On PqqD, a peptide chaperone of pyrroloquinoline quinone biosynthesis, this nanobody covers a short strand, the loop that follows it, and a hydrophobic patch between helices, bordered by charged residues.

Target: MTAPSRPQLGKGVKLRHDRDGGVMLLVPEGALVLNPPAAMALGLVDGKRTLSEIVDAVVERFDVAPDRAADDIGTLLDRLAERGFILPAANEAS

Starting binder: DVQLVESGGGLVQAGGSLRLSCAASGFTFSDYYMYWGRQAPGKGREWVSGIYADGDSTAYASSVKGRFTISRDNAKNTLYLQMNNLKPEDTALYYCVKQAEPSITFFGVTGESDYWGQGTQVTVSS

Predicted starting complex, target first:
Amino acid sequence: MTAPSRPQLGKGVKLRHDRDGGVMLLVPEGALVLNPPAAMALGLVDGKRTLSEIVDAVVERFDVAPDRAADDIGTLLDRLAERGFILPAANEAS
Amino acid sequence: DVQLVESGGGLVQAGGSLRLSCAASGFTFSDYYMYWGRQAPGKGREWVSGIYADGDSTAYASSVKGRFTISRDNAKNTLYLQMNNLKPEDTALYYCVKQAEPSITFFGVTGESDYWGQGTQVTVSS
């Protein structure tokens, strides 16, 4: 299963920033702890950005090899999509 | 039990260098993405640098890029951080961190927090 082309957060899913800089992904079942790279990547998941645009931002912010970042973001989004926390946006219709 | 023991911290003049080490035990070190975090007084925890399980790829926060080098020795179960051109802003308690799940690469997303060591203090004076 490939990662969504313009991913968006699922219903009832949002990022929560705490006072100490920690970030959680709030889901109907509870909360998932995010490290800073995951928090940034999921903060770019808005149904408008392509996977490639998300990868480019992560590469610039964290100076990570582009191929490695692409693979890891794809894996991240696939795992969350399998649980319904990430929804694929259709190709841009309007 | 997972144990992460950091060492190599100390007091150093601005412009100086330190090399941090982290001795790891209680898990298969070569299966895990590892990283360094730090916490300055009165501030939140900051992700500093990470390295993939096989050692092939690294990542750095922009604030340390070009000055810090992360490495690992999977045969010795040891993580390293070479810190050059240190600045007073680098003063912090530095933590060795194991991601919660194996082969979760750059992105940590779990119902459990990553495992943080006790830390080693780095103090950079002007």

Numbering is sequential along each chain, without an antibody scheme. All structures and binding changes are computational predictions, unconfirmed by measurement.

The binder's CDR3 follows the target from Leu32 to Asn35 and reaches between the helices, while CDR2 and the framework meet the stretch from Phe62 to Asp72. Each mutant is made from the running best, initially the starting binder, and compared with it.

Asp54→Trp/Glu101→Tyr replaces an aspartate salt-bridged to target Arg68 and a glutamate with no lasting contact. With this pair, the binder is predicted to hold the target less firmly. The mutant cannot be placed reliably; losing the salt bridge may contribute.

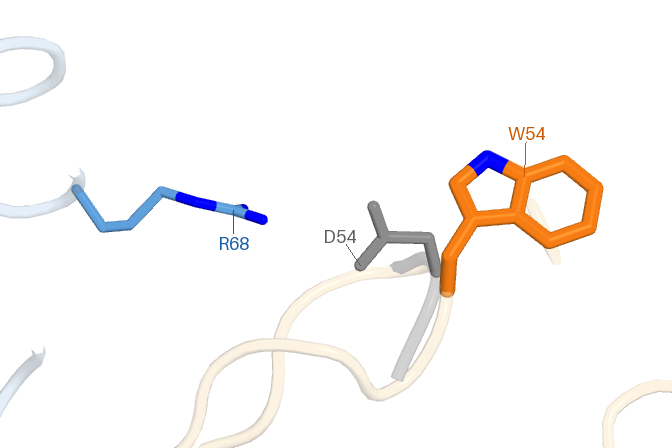
Asp54→Trp near target Arg68, overlaid on the earlier pose, with the old side chain gray, the new orange and the target blue. The close-ups each come from a single predicted structure, whose polar contacts are dashed; the description keeps to bonds found in a majority of the models.

Ala59→His/Thr110→Met alters an alanine resting on target Val64 and a threonine whose backbone bonds to that of target Val33. Engineered into the running best, the pair loosens predicted binding. The resulting geometry is uncertain, though either larger side chain might crowd a close approach.

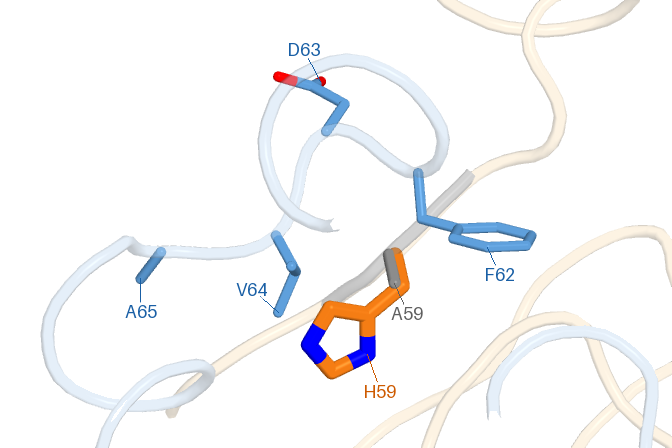
Ala59→His, overlaid on the earlier pose, beside target residues Phe62 to Ala65.

Tyr52→Asn/Phe107→Val removes two rings. Tyr52 lies against target Arg68 and hydrogen-bonds to Asp72; Phe107 nestles among target Pro37, Ala38, Ala41, Val58, Asp72, Ile73 and Leu76. Interaction is expected to be disfavoured. No dependable arrangement emerges, but smaller residues plausibly fill these sites poorly.

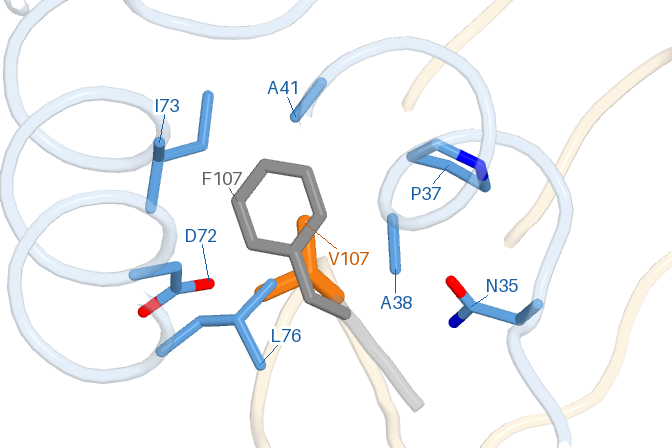
Phe107→Val among target Pro37, Ala38, Ala41, Ile73 and Leu76.

Phe106→Met/Gly111→Tyr changes a CDR3 ring touching target Pro37, Val58, Phe62, Val64 and Asp72, and a glycine grazing target Ala31 and Leu32. The modelled binder holds the target far more firmly and becomes the running best. Met106 retains target Pro37, Phe62 and Val64, Tyr111 lies against target Leu32, and binder Ala59 gains target Phe62. Flexible methionine may fit better, and tyrosine may bury more surface; their contributions cannot be separated.

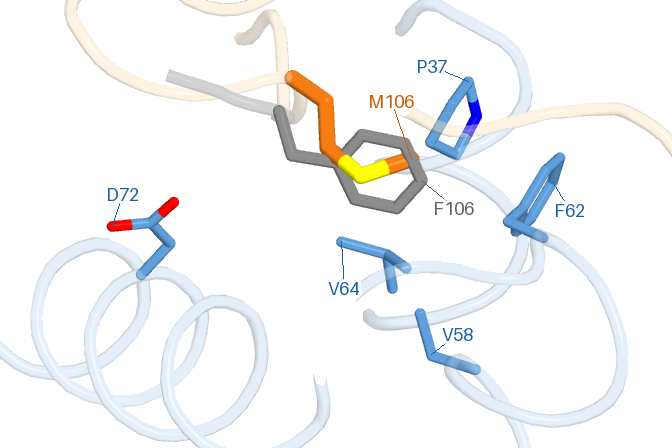
Phe106→Met against target Pro37, Val58, Phe62, Val64 and Asp72.

Ser57→Tyr replaces a CDR2 serine that touches and hydrogen-bonds to target Arg68. The substitution loosens computed binding. Tyrosine contacts target Ala65 and Arg68 without the hydrogen bond, apparently a poor exchange.

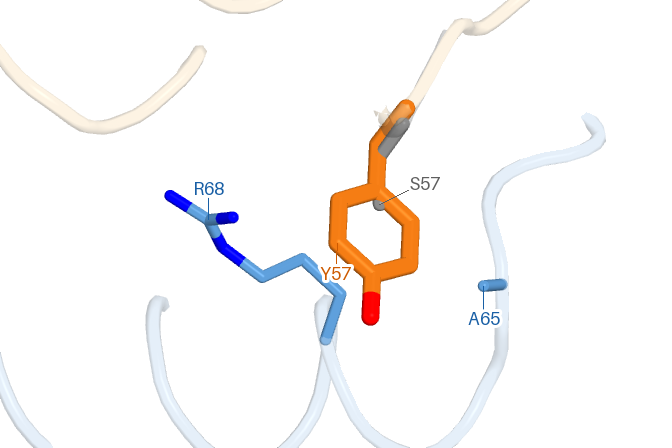
Ser57→Tyr beside target Ala65 and Arg68.

Ser57→Gly/Thr58→Trp changes the same serine and a threonine skimming target Asp63 and Val64. Interaction is predicted to be strongly disfavoured. Glycine nearly loses target Arg68, although binder Asp56 gains a backbone bond to it, and tryptophan remains peripheral. A more mobile loop or unproductive bulk could be responsible.

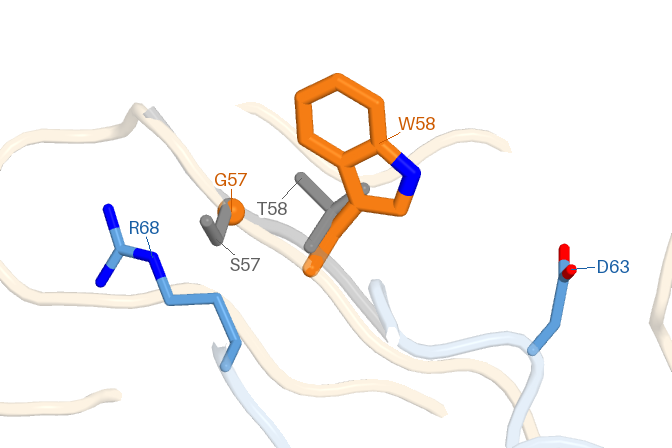
Ser57→Gly/Thr58→Trp near target Asp63 and Arg68.

Met106→Ser/Tyr111→Pro exchanges the methionine on target Pro37, Phe62 and Val64 and the tyrosine on target Leu32. The binder is expected to hold the target far less firmly. Proline still meets Leu32, but serine keeps only the backbone bond to target Asn35, and binder Trp47, Ala59 and Ser62 lose contacts. Serine is probably too small and polar for this patch, and proline may also distort the loop.

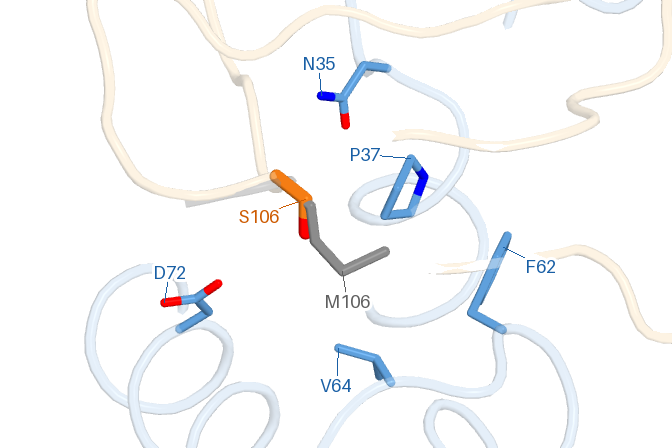
Met106→Ser among target Asn35, Pro37, Phe62 and Val64.

Val109→Thr modifies a CDR3 residue touching target Leu32, Leu34 and Leu76. Engineered into the running best, it tightens predicted binding and is carried forward. Threonine keeps only Leu34, while binder Tyr111 shifts from target Leu32 to Val33 and Leu34, gaining a backbone hydrogen bond with Val33. Better pairing with the strand may outweigh the losses, which include binder Ser57's bond to target Arg68.

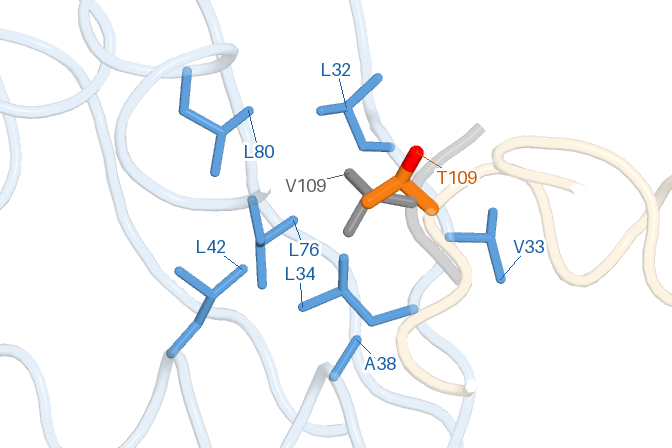
Val109→Thr near target Leu32, Val33, Leu34 and Leu76.

Tyr33→Phe/Ala53→Pro affects CDR1 and CDR2 residues without persistent target contacts. With both, the modelled binder holds the target more firmly, and it becomes the running best. Neither new residue engages the target steadily, so contacts do not explain the gain.

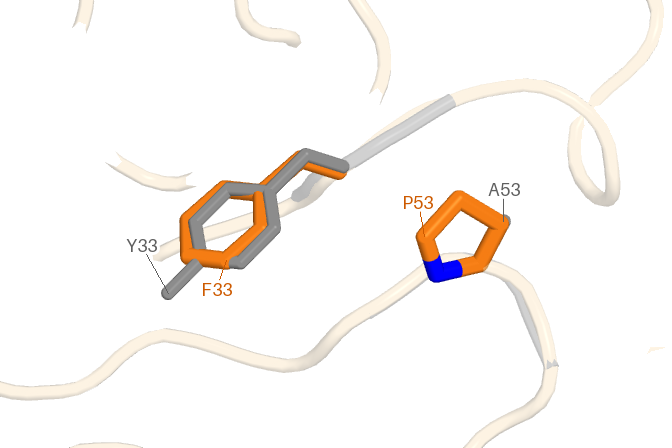
Tyr33→Phe/Ala53→Pro, with no target residue close enough to draw.

Ser57→Arg/Thr109→Ala replaces a serine now only brushing target Arg68 and the threonine on target Leu34. The pair loosens computed binding. Arginine reaches target Ala65, alanine makes only glancing contacts, and binder Tyr111 loses its backbone bond to target Val33. Weaker strand pairing or repulsion from Arg68 could account for this.

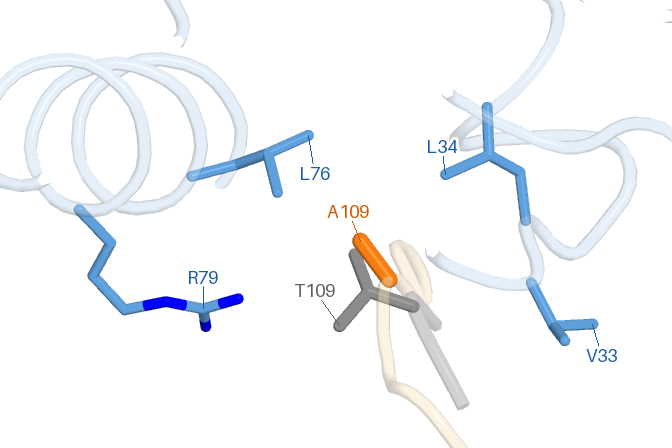
Thr109→Ala near target Val33, Leu34, Leu76 and Arg79.

Ala59→Leu/Gly108→Ser enlarges an alanine against target Phe62 and Val64 and a glycine backbone-bonded to target Asn35. Interaction is expected to be strongly disfavoured. Both positions keep their partners, and serine adds packing against Asn35, but binder Phe107 loses target Val58 and binder Tyr111 its bond to target Val33. Extra bulk may displace neighbouring contacts.

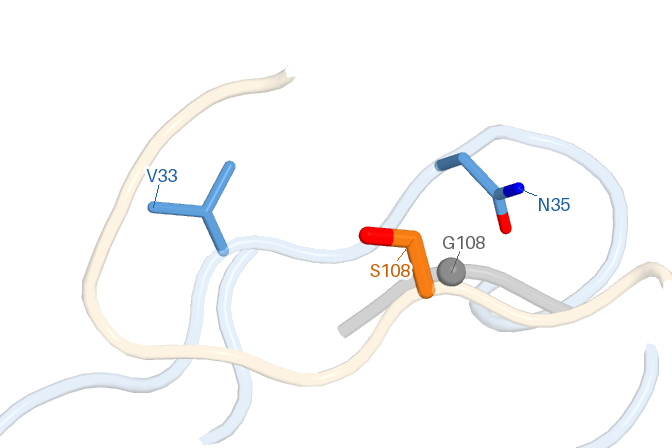
Gly108→Ser beside target Val33 and Asn35.

Gln99→His/Glu112→Ile changes a CDR3 glutamine hydrogen-bonded to target Asn35 and a glutamate resting on target Val33. The binder is predicted to hold the target far less firmly. Histidine scarcely reaches Asn35, isoleucine finds no stable partner, and binder Tyr111 disengages from Val33. One or both original residues probably help hold CDR3 along the strand.

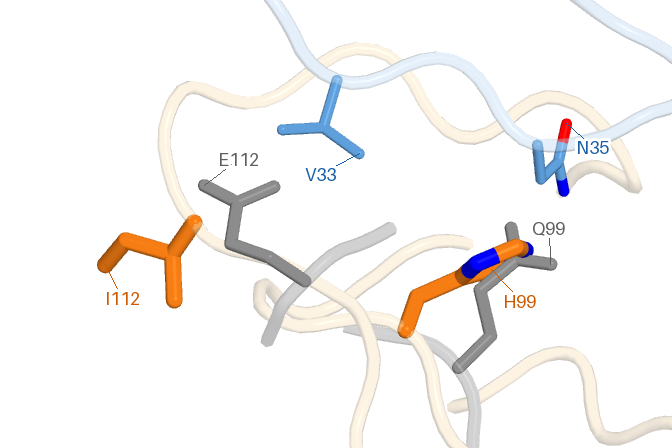
Gln99→His/Glu112→Ile near target Val33 and Asn35.

Tyr111→Phe/Glu112→Trp alters that glutamate again, along with the tyrosine now spanning target Val33 to Pro36. Introduced together, they loosen modelled binding. Both still touch Val33 and the backbone bond survives, but phenylalanine misses Pro36. The tyrosine hydroxyl may provide useful reach, or tryptophan may suit this edge poorly.

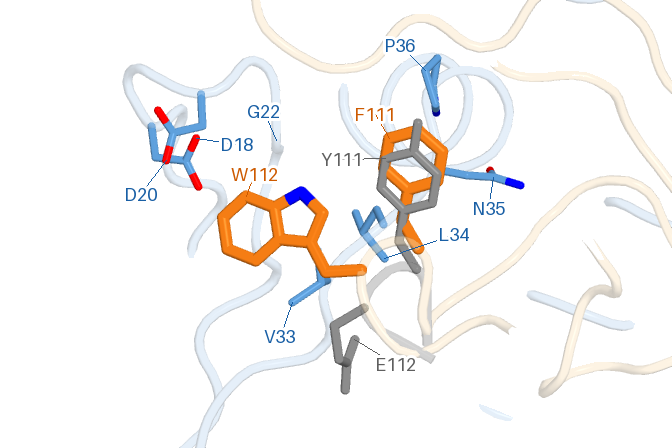
Tyr111→Phe/Glu112→Trp along target Val33 to Pro36, near Asp18 and Asp20.

Tyr52→Leu/Phe107→Leu replaces the rings on target Arg68 and Asp72 and in the pocket between helices. Interaction is predicted to be strongly disfavoured. The complex cannot be modelled with confidence, but hydrophobicity alone seems insufficient at one or both sites.

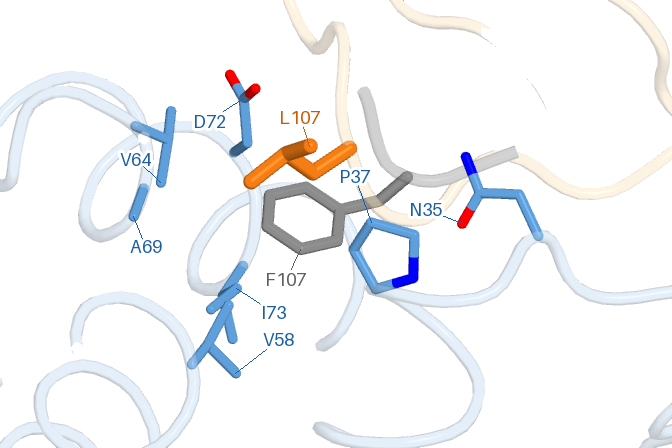
Phe107→Leu among target Pro37, Val58, Asp72 and Ile73.

Tyr52→Asp/Met106→Tyr changes the same tyrosine and the methionine on target Pro37, Phe62 and Val64. The binder is expected to hold the target far less firmly. Its placement is unresolved; aspartate may repel target Asp72, and a rigid ring may fit binder position 106 poorly.

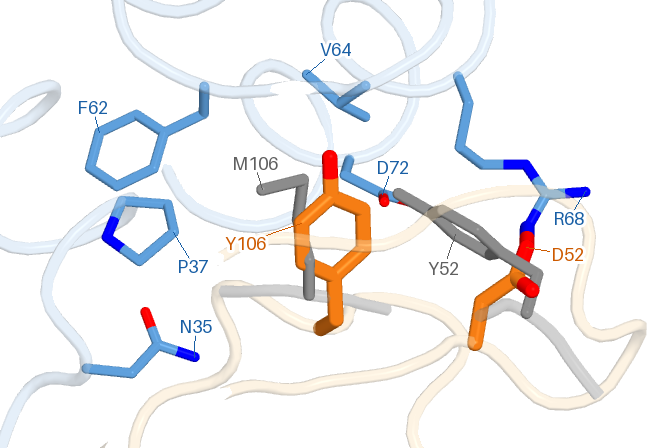
Tyr52→Asp/Met106→Tyr near target Pro37, Phe62, Val64, Arg68 and Asp72.

Tyr52→Glu/Thr105→Ile exchanges two residues lying against target Asp72. Engineered into the running best, the pair greatly loosens predicted binding. No trustworthy structure results, though replacing a hydrogen-bond donor with a negative charge beside Asp72 is a plausible cost.

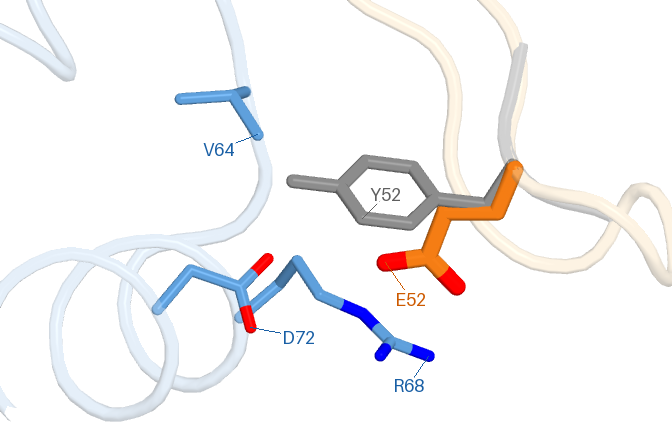
Tyr52→Glu, overlaid on the earlier pose, near target Val64, Arg68 and Asp72.

Thr58→Ile modifies a CDR2 residue grazing target Asp63, Val64 and Ala65. Interaction is expected to be essentially unaffected, and the running best stands. Isoleucine is equally peripheral, which probably explains the tolerance.

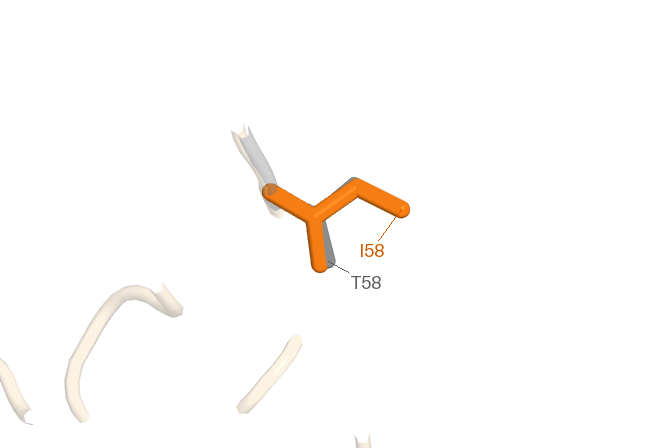
Thr58→Ile, with no target residue near enough to draw.

The best design overall carries Tyr33→Phe/Ala53→Pro/Phe106→Met/Val109→Thr/Gly111→Tyr. Its interface is modelled with confidence, and it is predicted to bind far better than the starting binder.

Final binder: DVQLVESGGGLVQAGGSLRLSCAASGFTFSDYFMYWGRQAPGKGREWVSGIYPDGDSTAYASSVKGRFTISRDNAKNTLYLQMNNLKPEDTALYYCVKQAEPSITMFGTTYESDYWGQGTQVTVSS

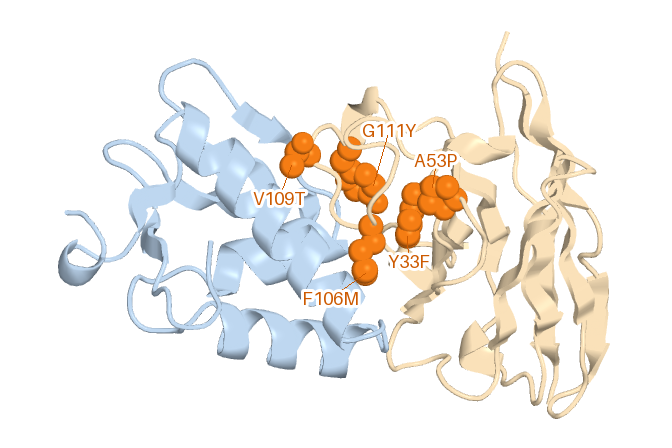
The final complex, with the target pale blue, the binder pale orange and the substituted side chains as orange spheres.

The predictions favour a binder whose CDR3 combines hydrophobic packing with backbone pairing. Aromatic Phe107 fills the pocket between helices, and flexible Met106 covers target Pro37, Phe62 and Val64. Small Gly108 and polar Gln99 bond to target Asn35, while the backbones of binder Thr110 and Tyr111 pair with target Val33. Here threonine is preferred to valine at binder position 109, with tyrosine at 111 and glutamate at 112.

Outside CDR3, the models favour binder Tyr52, offering a ring and hydroxyl to target Arg68 and Asp72, and small residues at binder positions 57 and 59. The framework adds Trp47 against target Pro36, Pro37 and Phe62, backbone bonds from Tyr60 and Ser62, and Lys65 salt-bridged to target Asp63. The predictions discourage acids at binder position 52, smaller side chains at 106 or 107, and added bulk at 57, 59 or 108, although most of these cautions rest on paired substitutions whose individual effects remain unknown.